The target is an OmpA family protein from Myxococcia: MNRVIRLGVLMLSFMAMNAACAAQGGPDEPEAPGSKNVYFDSAKYEPRGGEDYFELGRVAELMQHDESLHVLVVGHTDSVGSVESNRELAFKRASEIERILNDAVPAARPRTKVAFHGEERPTETNSTKEGRAKNRRVELYFYYLNEGEDEQAKLQSEFNGKLEFRANASASFGG

The starting nanobody, numbered sequentially along its chain like the target: DVQLQASGGGSVQAGGSLRLSCVASQNLSKFYVVGWYRQVPGSQRERVALIFNNFINYAGSVEGRFTISRDNAKNSIYLQMNNLKPEDSAVYYCRAGDRDDYWGQGTQVTVSS

A model of the two together, with the target as the first chain:
């Protein structure tokens, strides 16, 4: 409990303090890359296969070559199973993607944030096998932080305040 | 600009082995991801195996029979294919990626019954 809370608070404080090196605000800001998706088989938290790993390779390259780039890693599931077990699975998926990226690019660790929605944000119908497969995903959102910008407030605004972050998930699911 | 040159294909009887090679014209170590894909006429290319940094991933149909490796000193990517089956018959393409995506020209593998 204390390790998770301290890491979460330290990560947020450290990232907020270091974000001031980014470009100044306004219309001259560099535009962040478009979001990416990584997919999973039912009940699995390892990436499904080859194209997903190739996408992670491209993400790792982006993070390595742009030290100002941040990534939000958001876990999702389909609707099969309980809401609580799907929150845990979504967290495991996002955490696995974070681990893969940080192993490849250790310098990206302070610029990587983990969150999840579980089954609450489908992009396709859960009524078909195809729709469920598209919902079993991790979304990777890229962003820059302006000088003095509150990272958590920015992310909650972009996700309408429904985002659950790792610090809360770690306390709930255990170690 | 990077060129990938695939080789090592050929005809073999079922149960046999082949080793594919792919030589890069530039330093292979700069690529985050390398891999092998295959294509049967009329189908999309499918992943066979890849190396992403320190992760190796195989298609389920080849796991346990095929081994991907890379040798950065020789600028080469390899695919050792054992216990070959007729359904492994395809054109095999190597792939290498960083910011750009490079493909080899392909090498034909034909497995007869």
């Amino acid at each position: 409990m204390n390790r998770v809370i301290r890491l979460g608070v330290l990560m947020l404080s450290f990232m907020a303090m270091n974000a001031a090196c980014a470009a100044q605000g306004g219309p001259d800001e560099p535009e962040a890359p478009g979001s990416k998706n990584v997919y999973f088989d039912s009940a699995k938290y390892e990436p499904r296969g080859g194209e997903d790993y190739f996408e992670l390779g491209r993400v790792a390259e982006l993070m390595q070559h742009d030290e100002s780039l941040h990534v939000l890693v958001v876990g999702h599931t389909d609707s099969v199973g309980s809401v609580e077990s799907n929150r845990e699975l979504a967290f495991k998926r996002a955490s696995e993607i974070e681990r893969i990226l940080n192993d490849a690019v250790p310098a990206a660790r302070p610029r990587t944030k983990v969150a999840f929605h579980g089954e609450e944000r489908p992009t396709e119908t859960n009524s078909t096998k195809e729709g469920r497969a598209k919902n079993r995903r991790v979304e990777l959102y890229f962003y820059y932080l302006n000088e003095g910008e509150d990272e958590q407030a920015k992310l909650q605004s972009e996700f309408n305040g429904k985002l659950e972050f790792r610090a809360n998930a770690s306390a709930s699911f255990g170690g | 600009d990077v060129q990938l040159q695939a080789s090592g294909g050929g005809s073999v009887q079922a149960g046999g082995s082949l080793r594919l090679s792919c030589v890069a014209s530039q330093n292979l170590s700069k690529f985050y991801v390398v891999g092998w894909y295959r294509q049967v006429p009329g189908s999309q290319r499918e992943r066979v195996a890849l190396i992403f940094n320190n992760f190796i991933n195989y298609a389920g149909s080849v796991e346990g029979r095929f081994t991907i490796s890379r040798d950065n000193a020789k600028n080469s990517i390899y695919l050792q294919m054992n216990n070959l089956k007729p359904e492994d018959s395809a054109v095999y393409y190597c792939r290498a990626g960083d910011r750009d995506d490079y493909w080899g020209q392909g090498t034909q593998v034909t497995v007869s019954s």

All structures and binding outcomes described here come from a model, and none has been measured.

What happens when the starting nanobody receives F52V/R95E/G97N? Predicted affinity is lower. The variant shrinks a CDR2 side chain, reverses a CDR3 charge and replaces a flexible glycine. Neither it nor the parent has a reliably modelled pose, so contacts cannot explain the decline.

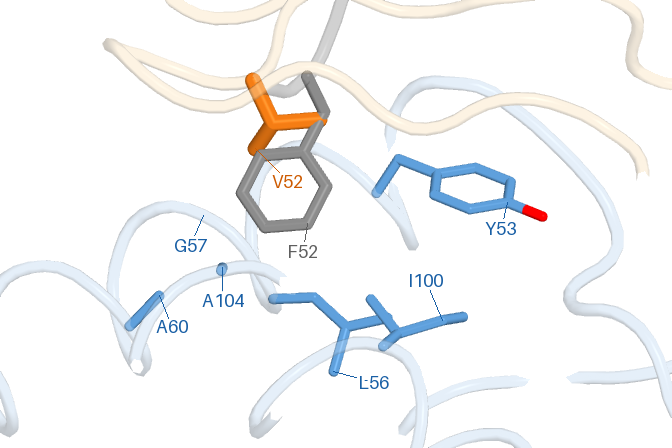
F52V near target Tyr53, Leu56 and Ile100, with the old side chain gray, the new one orange and target residues blue. In every panel, a dashed line is a polar contact in that particular model; the description keeps to bonds found in a majority of the models.

How does Y32N/R95A compare with the starting design? It is a poorer predicted binder. CDR1 loses an aromatic ring and CDR3 a positive charge, but the nanobody's placement remains uncertain, and neither replacement can be singled out.

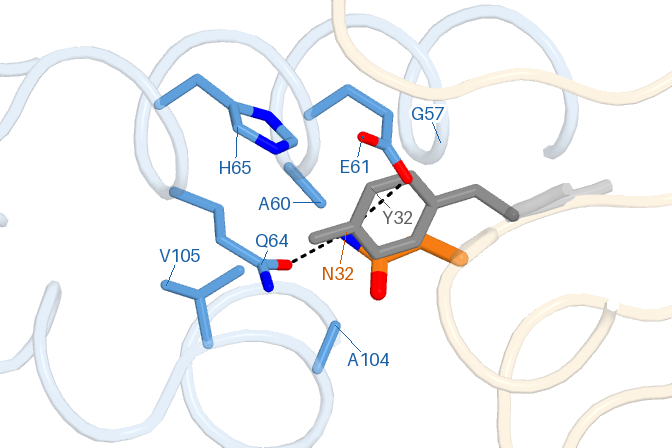
Y32N near target Ala60, Glu61, Ala104 and Val105.

What about R95W/G97V, both in CDR3? The variant is less likely to bind, by the model. These larger hydrophobic surfaces bring no dependable pose, leaving no contacts to interpret.

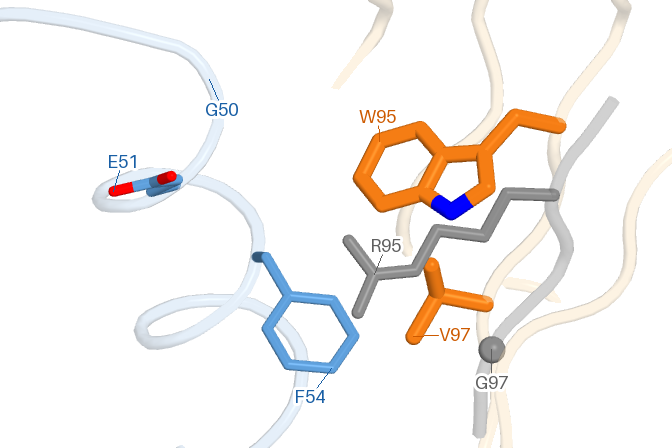
R95W/G97V near target Gly50, Glu51 and Phe54.

What does F31A do in CDR1? Predicted affinity is far higher, and this variant becomes the parent. The nanobody now has a defined pose, although its Ala31 makes no consistent contact with the target. The benefit is presumably indirect: the phenylalanine may have obstructed the approach or favored a different loop shape.

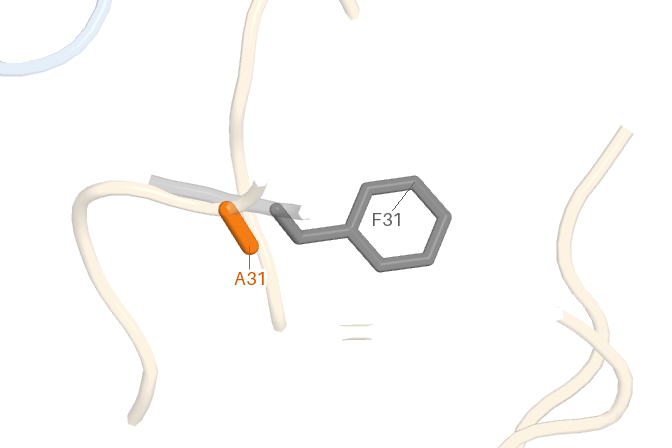
F31A, with no target residue near enough to be drawn.

With Ala31 in place, how does R99F fare in CDR3? It is a poorer predicted binder. The parent's Arg99 lies against target Glu61 and forms a salt bridge with it, whereas Phe99 only grazes that residue. A second salt bridge, from binder Asp101 to target Arg58, also disappears. The ring seems to give up charge pairing without finding much to pack against.

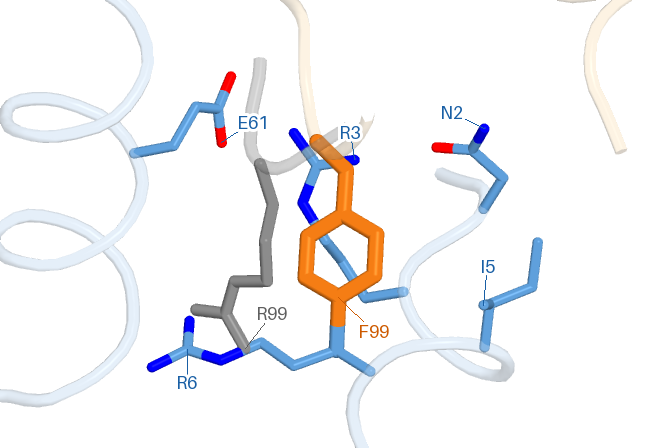
R99F near target Arg3, Arg6 and Glu61, with the old binder superimposed on the new pose.

What is the effect of V33A/N54K, in CDR1 and CDR2? The variant is more likely to bind, by the model, and both replacements are carried forward. Binder Ala33 rests against target Phe54, as valine did, and binder position 54 has no lasting contact as either asparagine or lysine. A smaller residue may let the target's ring settle more comfortably, but the contacts do not show which replacement helps.

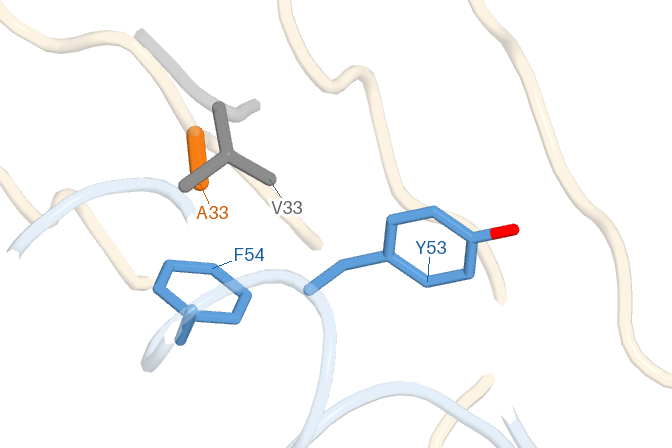
V33A beside target Tyr53 and Phe54.

How does this parent respond to F52W/N53A in CDR2? Predicted affinity is far lower, and the model can no longer place the nanobody with confidence. In the parent, Phe52 nestles among target Tyr53, Leu56, Gly57, Ile100 and Ala104, while binder Asn53 also touches Ala104. Both replacements therefore alter the fit to one largely hydrophobic patch.

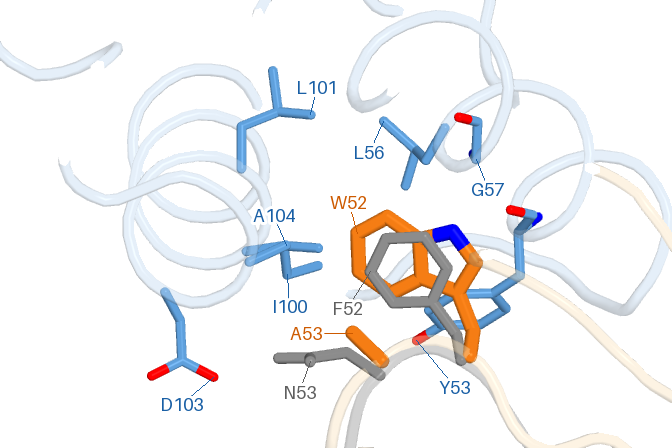
F52W/N53A near target Tyr53, Leu56, Ile100 and Ala104, with the variant superimposed on the earlier design's pose.

And F52W alone? It too is a much poorer predicted binder, again without a reliable pose. The tryptophan is thus enough to do the damage, even with binder Asn53 intact. Its larger ring system probably fits this shallow patch between helices less well than phenylalanine does.

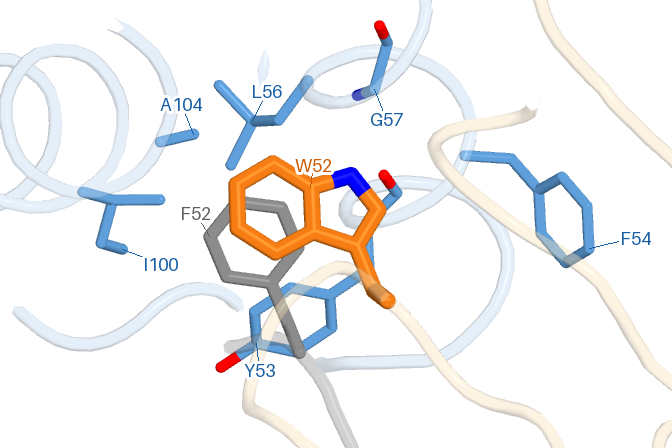
F52W near target Tyr53, Leu56, Gly57, Ile100 and Ala104.

What does K30Y/F55I/R99F do, with a replacement in each CDR? Predicted affinity is higher, and the variant takes over as parent. Binder Tyr30 lies against target Arg3 and Val4, where lysine had no stable contact. Binder Ile55 keeps the phenylalanine's contact with target Tyr53 and adds Ile100. Binder Phe99 meets target Leu7, Glu61 and Leu62, with a backbone hydrogen bond to Glu61, although binder Tyr32 loses touch with target Gly57.

R99F was unfavorable earlier, but this time the outgoing arginine only brushes target Arg58 and Glu61. There is no salt bridge to sacrifice, and the ring finds leucines to lean on. Broader hydrophobic packing plausibly explains the gain, though no single replacement can take the credit.

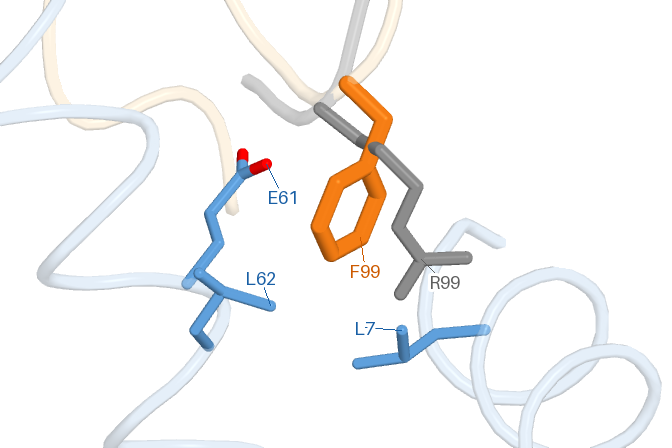
R99F near target Leu7, Glu61 and Leu62, with the old binder superimposed on the new pose.

How does Y32S/F52W compare with that parent? It is inferior by the computed score. Binder Tyr32 covered target Ala60, Glu61, Ala104 and Val105, while serine offers only a backbone hydrogen bond to Glu61. Binder Trp52 keeps the phenylalanine's partners and adds Ala60. Binder Ala31 also reaches target Ala60 and Glu61, and binder Lys54 pairs with target Asp103. Tryptophan can evidently be accommodated here, but the new contacts do not appear to make up for the altered aromatic packing.

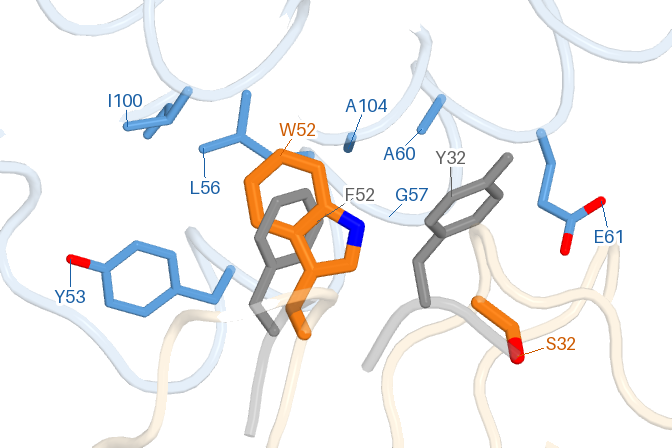
Y32S/F52W near target Tyr53, Ala60, Glu61 and Ala104.

What follows from F52W/N57D/G97V? The variant is far less likely to bind, by the model, and its pose is uncertain. In the parent, Asn57 of CDR2 skims target Gly49 and Gly50, and Gly97 of CDR3 skims target Phe54 and Glu61. Added charge or bulk could be unwelcome at those sites, but F52W alone caused a similar failure in an earlier parent and may suffice here.

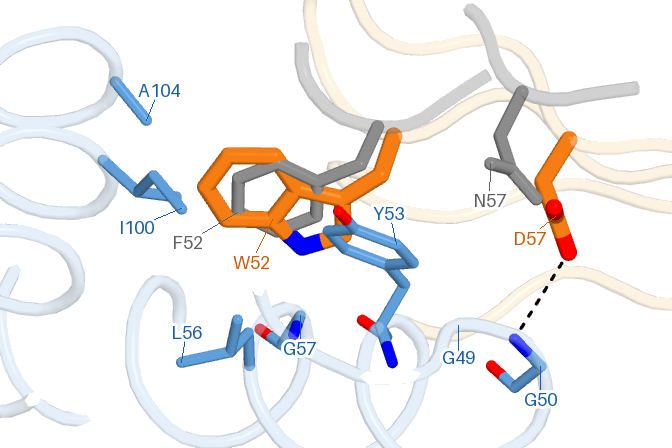
F52W and N57D near target Gly49, Gly50, Tyr53 and Ile100.

How does L28Q/G35Y/G97I fare? Predicted affinity is much lower, and no trustworthy pose remains. The parent's Leu28 lightly touches target Arg3, and its Gly35 and Gly97 both sit at the edge of target Phe54. Large side chains in place of those glycines may crowd the ring or distort the binder, although the three effects cannot be separated.

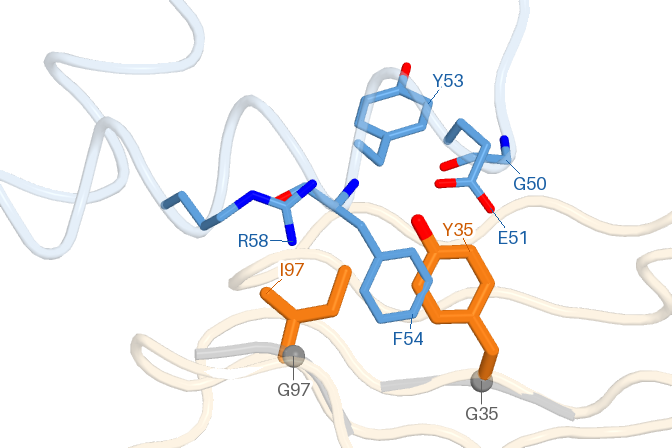
G35Y and G97I near target Glu51, Phe54 and Arg58, with the variant superimposed on the earlier design's pose.

What is the outcome of F52W/D100N? It is a far poorer predicted binder. Yet binder Trp52 retains the phenylalanine's partners and adds a hydrogen bond to the backbone of target Tyr53. In CDR3, Asp100 grazed target Arg6, and Asn100 grazes Arg58 instead. These contacts do not explain so large a drop, though it agrees with the other Trp52 variants.

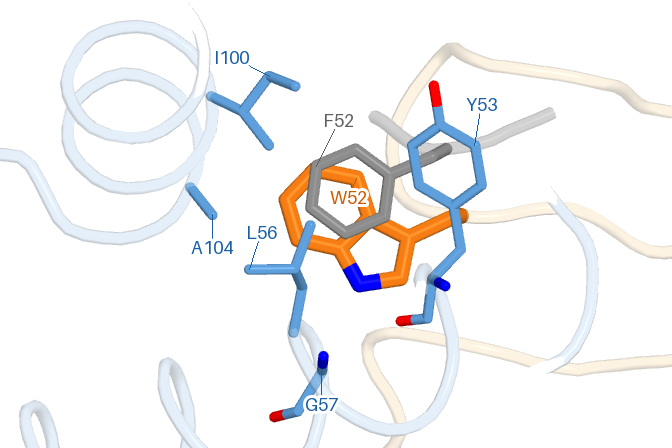
F52W among target Tyr53, Leu56, Gly57, Ile100 and Ala104.

What does Y32S/D98K change? Predicted affinity is about the same, and the parent stays. Binder Ser32 exchanges the tyrosine's packing for hydrogen bonds to target Glu61. In CDR3, Asp98 formed salt bridges with target Arg3 and Arg6 but sat near the like charge of Glu61; Lys98 gives up the bridges and lies against Glu61. Binder Ser29 gains hydrogen bonds to target Glu61 and Gln64, and binder Ala31 meets target Ala60. Relieved repulsion and new polar contacts may balance the losses.

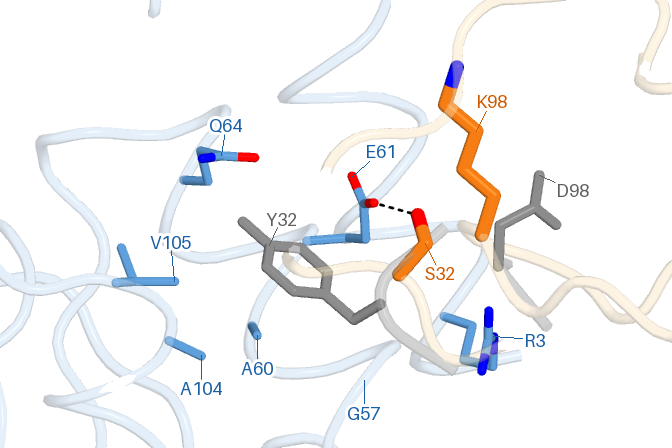
Y32S/D98K near target Arg3, Ala60, Glu61 and Gln64.

How does A31L/D98N/D100N compare? By the model, it is about as likely to bind as the parent, which is kept. The pose shifts. Where binder Ala31 only brushed target Arg3 and Glu61, Leu31 covers Ala60, Glu61, Gln64, Ala104 and Val105, taking over much of the surface that binder Tyr32 held. Binder Asn98 trades the salt bridges for hydrogen bonds to target Arg58 and Glu61, and binder Asn100 has no persistent contact. Binder Ser29 and Tyr30 gain hydrogen bonds, and binder Phe99 reaches target Arg58. This looks like an alternative fit of similar quality, and it shows that position 31 can hold more than alanine.

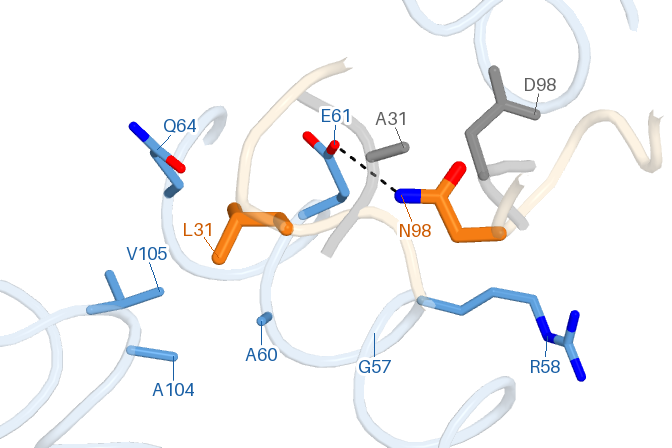
A31L and D98N near target Arg58, Glu61, Gln64 and Val105.

What happens with Y32R/R95L/Y102D? The variant is far inferior by the computed score. Binder Arg32 hydrogen-bonds to target Gln64 but keeps only Ala60 of the tyrosine's partners. Binder Leu95 still touches target Phe54 and removes a like charge near Arg58, but forfeits the salt bridge to Glu51. Binder Asp102 loses the tyrosine's hydrogen bond to target Arg6. Binder Phe99 also leaves target Glu61 and Leu62 for Phe54. Weakening several anchors together probably outweighs the small gains.

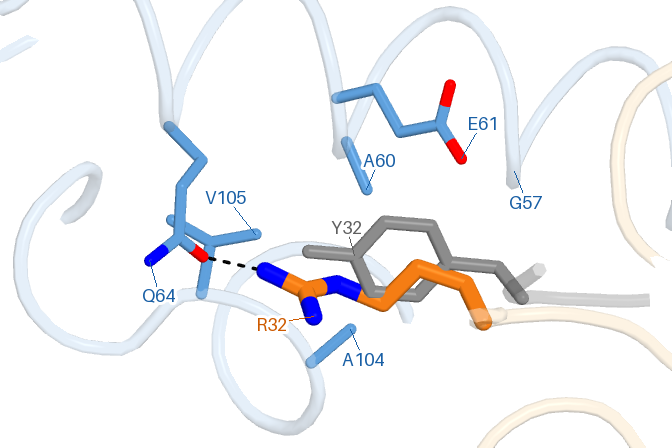
Y32R near target Ala60, Glu61, Gln64 and Ala104.

The best design overall carries K30Y/F31A/V33A/N54K/F55I/R99F. It is a far better predicted binder than the start, with a confidently modelled interface.

Its sequence is: DVQLQASGGGSVQAGGSLRLSCVASQNLSYAYAVGWYRQVPGSQRERVALIFNKIINYAGSVEGRFTISRDNAKNSIYLQMNNLKPEDSAVYYCRAGDFDDYWGQGTQVTVSS

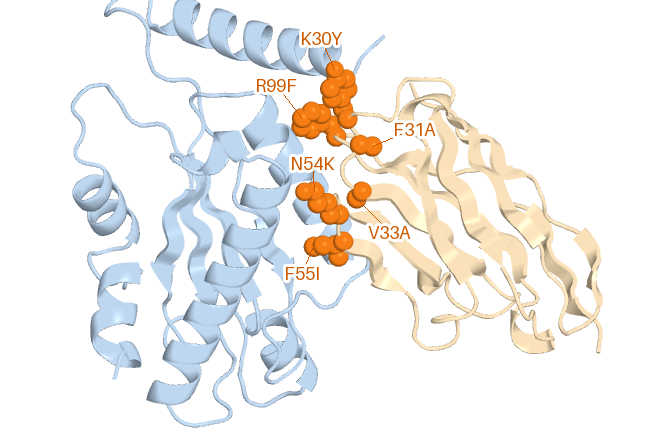
The whole final complex, with the target pale blue, the binder pale orange and side chains that differ from the start as orange spheres.

The predictions favor a binder that covers the target's helices with well-fitted hydrophobic side chains. Binder Phe52 is central, lying among target Tyr53, Leu56, Gly57, Ile100 and Ala104, with binder Leu50, Asn53 and Ile55 alongside. Target Phe54 is met by the binder's small Ala33, framework Tyr37 and Arg95. Aromatic rings at binder positions 30, 32 and 99 cover, respectively, target Arg3 and Val4, the surface from Ala60 and Glu61 to Ala104 and Val105, and Leu7 and Leu62. Phe99 is favored only in a setting where it reaches those leucines.

Polar contacts complete the modelled interface: binder Arg95 pairs with target Glu51, binder Asp98 with target Arg3 and Arg6, and binder Tyr102 hydrogen-bonds to Arg6. Asp98 and Tyr32 can be exchanged without predicted loss when other contacts compensate, particularly around target Glu61.

The predictions argue most clearly against phenylalanine at binder position 31 and tryptophan at 52. They also favor keeping Arg95 and the glycines at 35 and 97, although those positions were changed only in combination with others.